Interviewer: The target is a phospholipase D-like domain-containing protein from the Terrabacteria group.

Target sequence: MAKQSTQLQPSGQAMIYNFLLNEILASQLEGSYEFWIVSPWVTNLRLKKPYYVSFGEIVETKQEALHLFDILHQMAANGGKVYITVGSDKEYHPLLRQLSNKSDRIQVRVLSKLHTKAYVGRYGAINGSLNLTDGGVNQNFELFTYNHDERSIAELRNICVQHFEQGLLLS

Starting minibinder: MDEEEILEASKRLMIKILEKKVEKLKEEGNEEIAEQFEEFIEKLRKSKGEDQFEVFAEISKELKKFKRRLK

Folding the sequences together gives this model.
Amino acid sequence: MAKQSTQLQPSGQAMIYNFLLNEILASQLEGSYEFWIVSPWVTNLRLKKPYYVSFGEIVETKQEALHLFDILHQMAANGGKVYITVGSDKEYHPLLRQLSNKSDRIQVRVLSKLHTKAYVGRYGAINGSLNLTDGGVNQNFELFTYNHDERSIAELRNICVQHFEQGLLLS
Amino acid sequence: MDEEEILEASKRLMIKILEKKVEKLKEEGNEEIAEQFEEFIEKLRKSKGEDQFEVFAEISKELKKFKRRLK
Repeated sequence: MAKQSTQLQPSGQAMIYNFLLNEILASQLEGSYEFWIVSPWVTNLRLKKPYYVSFGEIVETKQEALHLFDILHQMAANGGKVYITVGSDKEYHPLLRQLSNKSDRIQVRVLSKLHTKAYVGRYGAINGSLNLTDGGVNQNFELFTYNHDERSIAELRNICVQHFEQGLLLS
Repeated sequence: MDEEEILEASKRLMIKILEKKVEKLKEEGNEEIAEQFEEFIEKLRKSKGEDQFEVFAEISKELKKFKRRLK
């Protein structure tokens, strides 16, 4: 897909956490911020120590455990917009419905036969085999790419936009 | 890959983001705010390991104050 600027295959958790941390701060710095998720499955992934210790100051929450949806809510609270396209497997839809119901800046759509996995911010994008689930992040051996070049980010964003436009609003 | 390399890459990316913001602020004539961001960049450059996350939190806290005043 895109030219890769970091391809060391480190612990998948570390790269995902660094990606999310940098994009939360980007959502505070940019006047028009968008975050795009395309994945067959998205859950409220619990972030593990040690990488979440600084998130407590950046994400406005009083919980000792930090979850993906807390991060997405903070991006929205910072004035960003979050667009999520997920597959038709209804197991995760109730949590995603709760997420979108709490903020007009977070939208979730469903697209059948979805096989794309991309997570796109302003300054980075991840694509590959990774699902944002406990199994995908914590239990499976995954290969994915963290992209930092503007061309790769823009191309992945366009793919996310196309998937979202074909999706149906989660009800 | 080790955790030190990941932390250093995250720091360098944040410095790039802040540097772009400084350039834009200067172009818009917001030199006092740009100077504050330059101080954050310097703190990040001097930080090592997990200490950089305390600087990230300081930046976020100051940005929240700024947004609140602008409403």

Designer: All the structures and binding changes we discuss are computed predictions, not experimental observations.

Interviewer: The first design is L13M/S60L. The binder's Leu13, in helix 1, grazes the target's Asn22, Tyr123, Tyr146 and His148. Its Ser60, in helix 3, hydrogen-bonds to target Gln28 and touches Ile58. What happens?

Designer: It ranks about level with the start, which remains the running best. Met13 settles against the target's Asn22, Tyr123 and His148, while Leu60 meets Leu25 and Ile58 without the bonds to Gln28. Added nonpolar contact may roughly offset the lost hydrogen bonds.

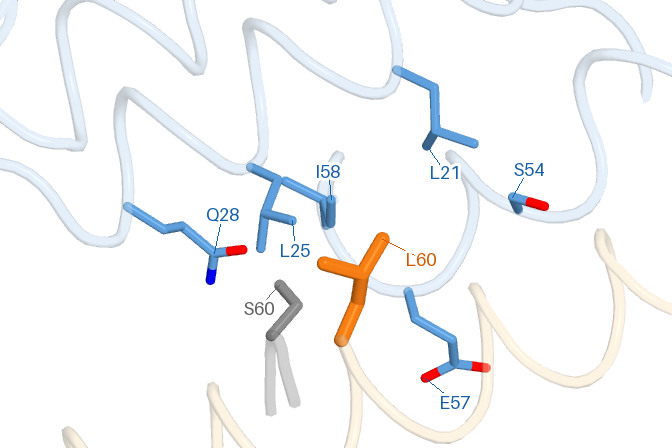
S60L beside target Leu25, Gln28 and Ile58, with the old side chain gray, the new one orange and target residues blue. Here and below, any dashes link polar atoms that lie close in one sampled model; a bond that most other predictions lack is treated as absent in the text.

Interviewer: What about E3R/M14F/S60Y? Binder Glu3 hydrogen-bonds to target Tyr51, Met14 rests against target Asn22 and Leu25, and Ser60 bonds to target Gln28.

Designer: Predicted affinity is lower, so we keep the start. The binder's placement is too uncertain to describe new contacts. A charge reversal and two bulky rings arrive together, and I can't single out a cause.

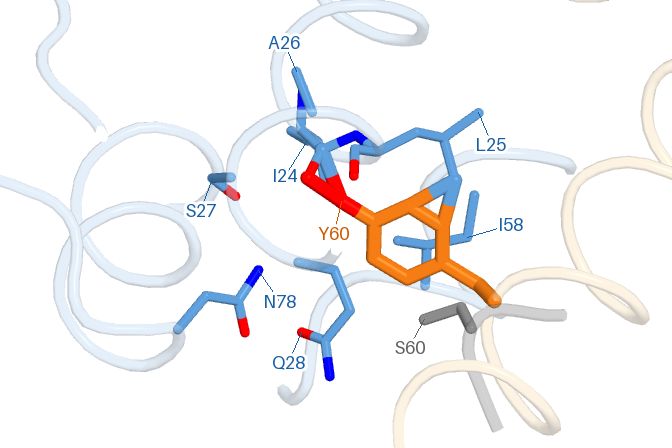
S60Y with target Leu25, Gln28, Ile58 and Asn78.

Interviewer: And E50T? The binder's Glu50, in helix 3, only brushes target Pro50.

Designer: The ranking is essentially unchanged, and the start stays. Thr50 makes no consistent contact with the target, so this position probably contributes little.

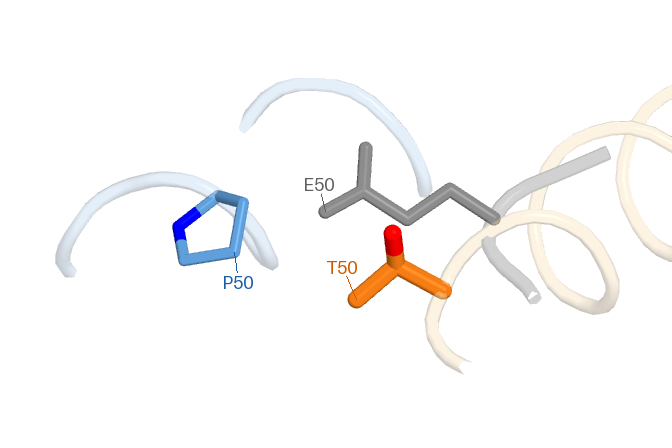
E50T near target Pro50.

Interviewer: Take K21F/F53Y. Binder Lys21 lies against target Leu29 and hydrogen-bonds to its backbone. Binder Phe53 sits on the target's Leu21 and Ser54.

Designer: This ranks far better and becomes the running best. Phe21 gives up the hydrogen bond but offers Leu29 a nonpolar ring. Tyr53 keeps a ring on target Leu21, reaches Tyr51 and hydrogen-bonds to Asn18, as binder Ser10 now does too. Tyrosine plausibly suits a spot where a greasy surface borders a polar amide, though either replacement could be driving the gain.

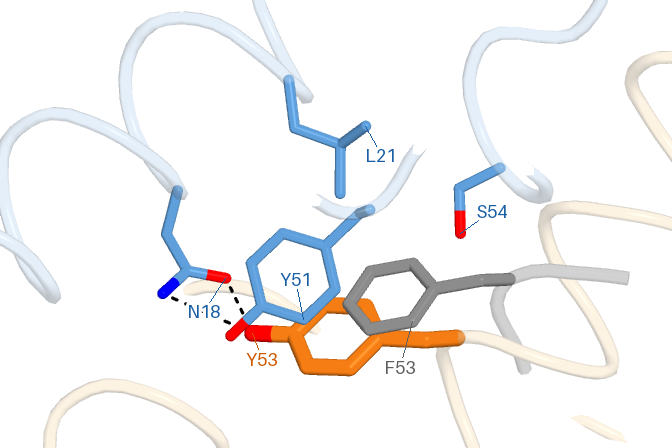
F53Y among target Asn18, Leu21, Tyr51 and Ser54.

Interviewer: From there comes I17Y/Y53R/F56L. Binder Ile17 touches the target's Asn22, Leu25 and Tyr123. Tyr53 has the contacts you just described, and Phe56 covers target Leu21, Leu25 and Ser54.

Designer: Expect a much weaker binder, so none of these is kept. The binder shifts on the target. Tyr17 hydrogen-bonds to target Arg122 and touches Tyr123, but leaves Asn22 and Leu25. Arg53 only skims Asn18 and Ser54, and Leu56 retains just Leu21. Thinner coverage of the target's leucines is a likely cause, without pointing to any one replacement.

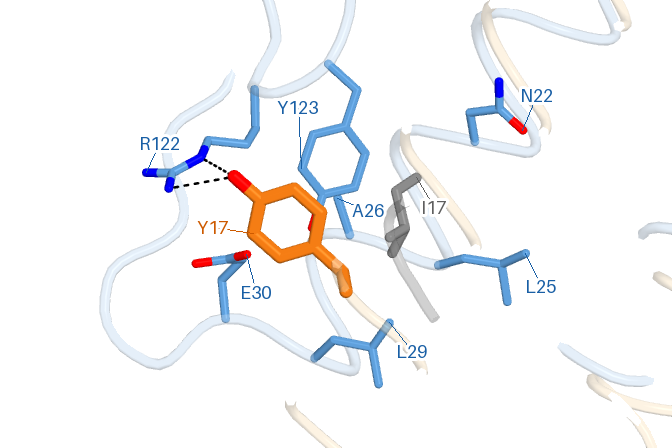
I17Y with target Asn22, Leu25, Arg122 and Tyr123.

Interviewer: How does I17V/K64Y fare? Binder Ile17 again spans target Asn22, Leu25 and Tyr123, and binder Lys64 leans on target Glu57.

Designer: It ranks worse and is set aside. Val17, a carbon shorter, reaches only Tyr123, and Tyr64 finds no lasting partner. The cost could come from reduced packing, from removing a positive charge near a glutamate, or both.

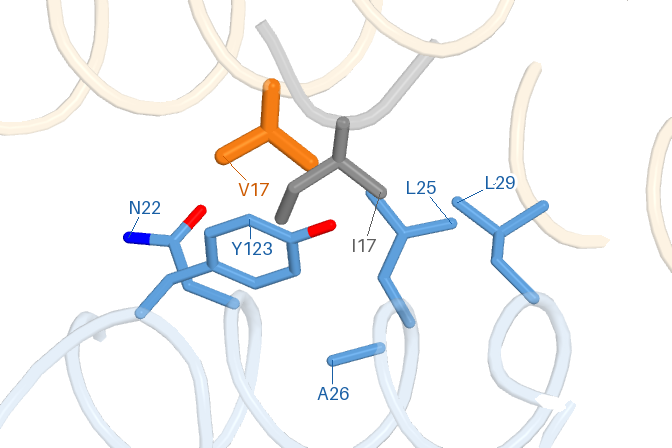
I17V with target Asn22, Leu25 and Tyr123.

Interviewer: Next is L13D alone. In the running best, binder Leu13 contacts the target's Met1, Asn22, Tyr123 and His148.

Designer: Predicted affinity is higher, and Asp13 is carried forward. It exchanges those contacts for a hydrogen bond to His148. A carboxylate is a good partner for histidine, and that pairing apparently outweighs what leucine provides here.

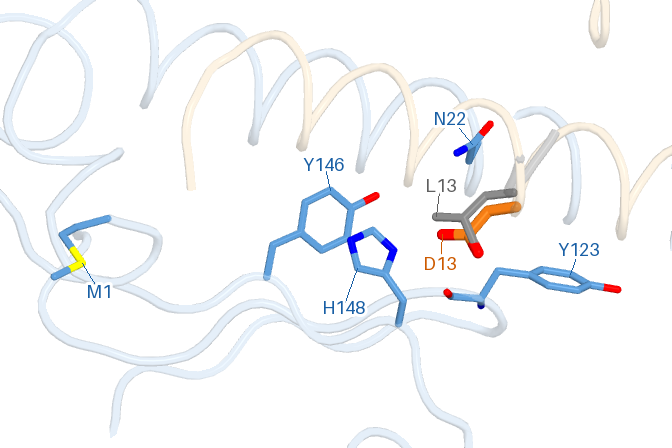
L13D with target Met1, Asn22, Tyr123 and His148.

Interviewer: Then M14E/S60Y. Binder Met14 now lies against target Leu21 and Asn22, and binder Ser60 touches target Glu57.

Designer: That ranks far worse, leaving the running best as it is. Glu14 sits by target Leu25, where a charge may be poorly accommodated. Tyr60 touches the target's Leu25, Gln28 and Ile58 and hydrogen-bonds to Gln28 and Asn78. Meanwhile, binder Ser10 loses a backbone hydrogen bond with target Asn22, and Phe56 loses target Ser54. This design can't separate the two replacements.

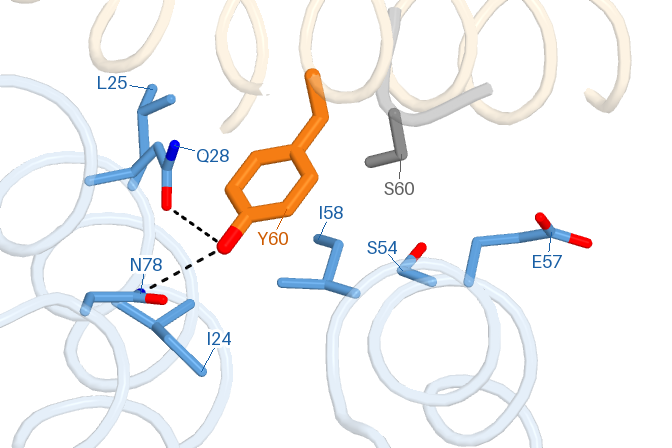
S60Y with target Leu25, Gln28, Ile58 and Asn78.

Interviewer: Consider L7N/A9H/I17Y, all in the binder's helix 1. Leu7 grazes target Asn18, Ala9 touches target His148, and Ile17 nestles among target Asn22, Leu25, Ala26 and Tyr123.

Designer: Predicted affinity is much lower, and all three are dropped. Asn7 gains a hydrogen bond to Asn18 and His9 meets target Gln4 and His148, but Tyr17 keeps only Tyr123. Each design that replaces Ile17 loses its contact with Asn22 and Leu25 and ranks worse. That suggests isoleucine fits especially well, though other replacements are always present.

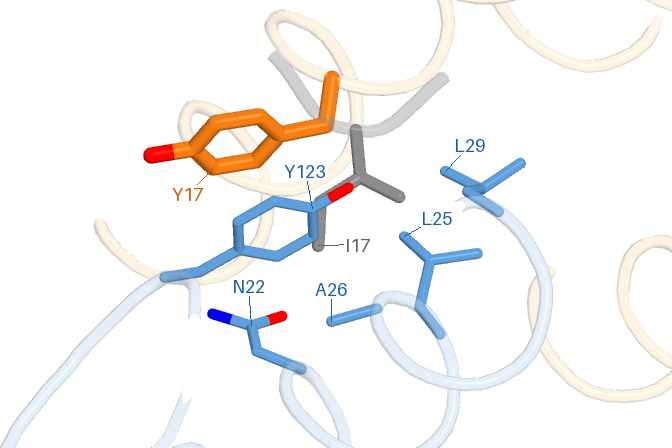
I17Y with target Asn22, Leu25, Ala26 and Tyr123.

Interviewer: What does S60Y do by itself, with binder Ser60 starting beside target Glu57?

Designer: It is expected to be a far weaker binder, so serine stays. Tyr60 contacts the target's Ile24, Leu25, Gln28 and Ile58 and hydrogen-bonds to Gln28 and Asn78. That looks attractive, but binder Met14 loses target Leu21 and Phe56 loses target Ser54. I infer that the ring disturbs how the neighboring side chains seat. Leucine seems tolerated in the first design, so the trouble may be tyrosine's particular bulk and shape.

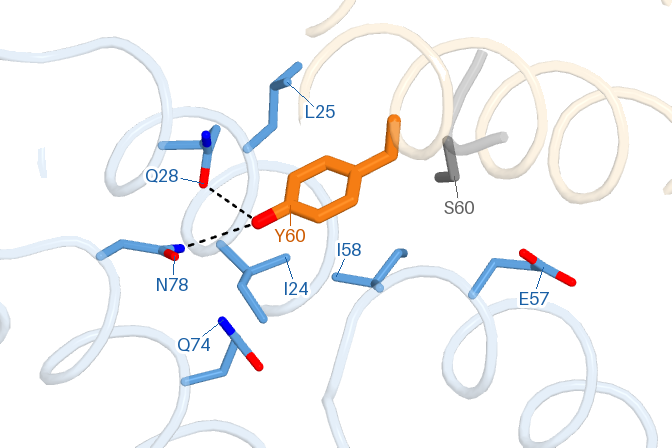
S60Y among target Ile24, Leu25, Gln28, Ile58 and Asn78.

Interviewer: And F56L alone? Binder Phe56 lies across the target's Leu21, Leu25, Ser54 and Ile58.

Designer: The design ranks far worse, and phenylalanine is retained. Leu56 holds Leu21 and Ile58 but misses Leu25 and Ser54, and binder Tyr53 loses target Tyr51. Being hydrophobic is apparently not enough, as this patch seems to need the ring's broad face. F56L may therefore account for some of the loss in I17Y/Y53R/F56L too.

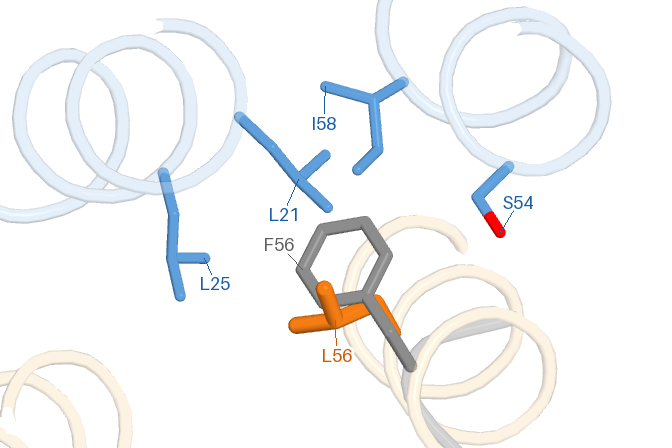
F56L over target Leu21, Leu25, Ser54 and Ile58.

Interviewer: How about M1F? The binder's Met1 is at the unstructured tip of the chain and has no regular partner on the target.

Designer: Predicted affinity is lower, so Met1 stays. Phe1 just brushes target Ser11, and the contacts don't explain the drop.

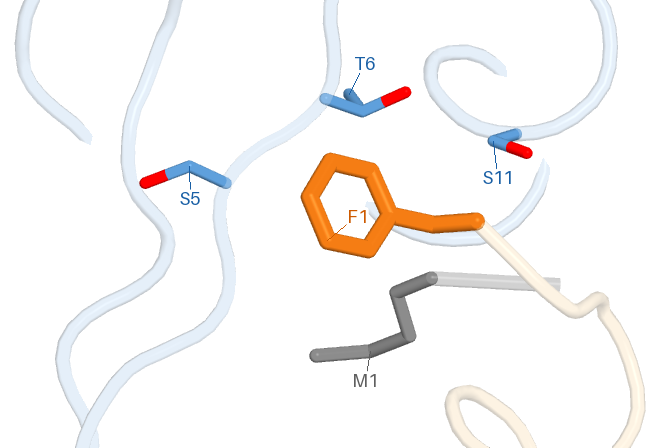
M1F near target Ser5, Thr6 and Ser11, with the old binder laid onto the new pose.

Interviewer: Now A9L/L63I/K67L. Binder Ala9 touches target His148. Toward the end of helix 3, Leu63 meets target Leu29 and Lys67 meets target Gln28.

Designer: This one ranks better and takes over as the running best. Leu9 keeps His148 and extends to target Gln4, while Ile63 and Leu67 have the same partners as their predecessors. Closer nonpolar packing at the edges of the interface may help, but the contacts change little, and no single replacement can take the credit.

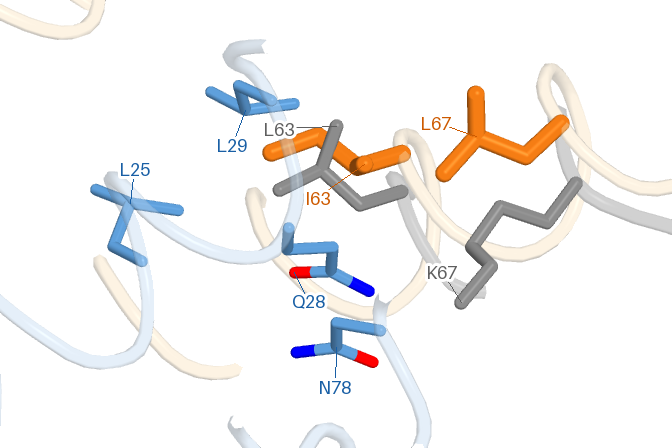
L63I and K67L beside target Leu25, Gln28, Leu29 and Asn78.

Interviewer: On that background, what about D13I? Binder Asp13 touches target His148 and hydrogen-bonds to it.

Designer: It is expected to be a stronger binder, and Ile13 joins the running best. It gives up His148 and lies against target Asn22 and Tyr123. Binder Leu9 also gains target Tyr146, and Ile63 gains target Gln28. Since aspartate outranks leucine in the earlier design, hydrophobicity alone can't be the explanation. Isoleucine's branched shape may fit better, or having Leu9 one helical turn away may change what position 13 needs.

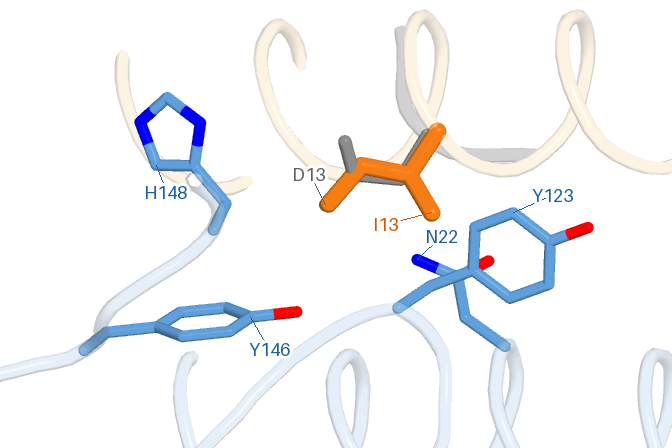
D13I with target Asn22, Tyr123, Tyr146 and His148.

Interviewer: And I13S/F21V? Binder Ile13 sits against target Asn22 and Tyr123, and binder Phe21 against target Leu29.

Designer: Predicted affinity is much lower, and the running best holds. Ser13 hydrogen-bonds to target His148 but leaves Asn22 and Tyr123, and Val21 still touches Leu29 with a smaller side chain. Binder Leu9 loses target Tyr146, Ile17 loses target Ala26, and Lys20 comes close to the like charge of target Arg122. Shrinking both residues probably loosens helix 1 on the target, though their shares are unknown.

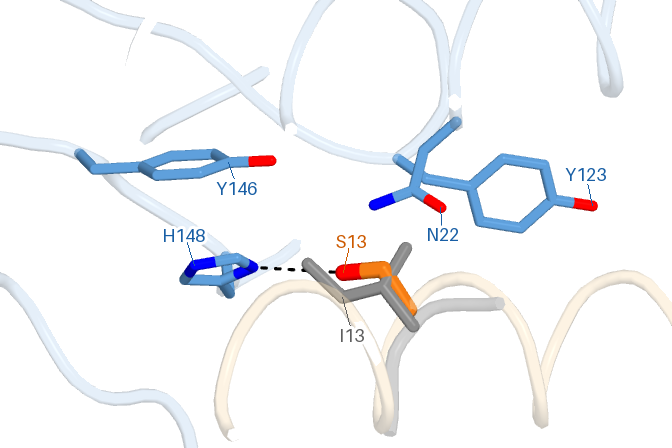
I13S with target Asn22, Tyr123, Tyr146 and His148.

Interviewer: Which design is best overall?

Designer: The one carrying A9L/L13I/K21F/F53Y/L63I/K67L. It ranks far better than the start, and its interface is predicted with confidence.

Final minibinder: MDEEEILELSKRIMIKILEKFVEKLKEEGNEEIAEQFEEFIEKLRKSKGEDQYEVFAEISKEIKKFLRRLK

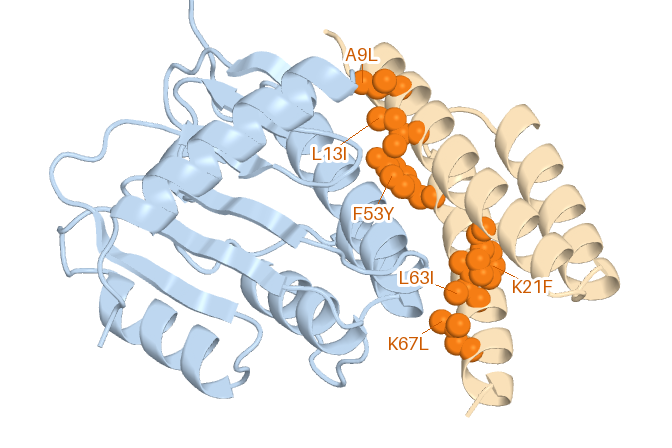
The whole final complex, with the target pale blue, the binder pale orange and side chains that differ from the start as orange spheres.

Interviewer: So what does this target want from a binder?

Designer: The predictions favor two helices covering the target's Leu21, Leu25 and Leu29, with hydrogen bonds to the neighboring Asn18 and Asn22. On the binder's helix 3, the clearest preference is for a broad ring, Phe56, over target Leu21 and Leu25. Beside it, Tyr53 offers both a ring and a hydroxyl for target Asn18. Nonpolar Ile63 and Leu67 cover target Gln28 and Leu29, although their support comes from a combined change.

On helix 1, the favored pattern is a small polar Ser10 bonding to both target asparagines, with branched Ile13 and Ile17 against target Asn22 and Tyr123. Binder Ile6 lies against target Ala14 and Met15, Leu9 against Tyr146 and His148, Met14 against Leu21, and Phe21 against Leu29.

The predictions argue against tyrosine at binder position 60, leucine at 56 and phenylalanine at 1. Less directly, they discourage replacing Ile17 or shrinking positions 13 and 21 together. Extra hydrogen bonds are no guarantee of higher predicted affinity, especially when existing packing is lost in making them.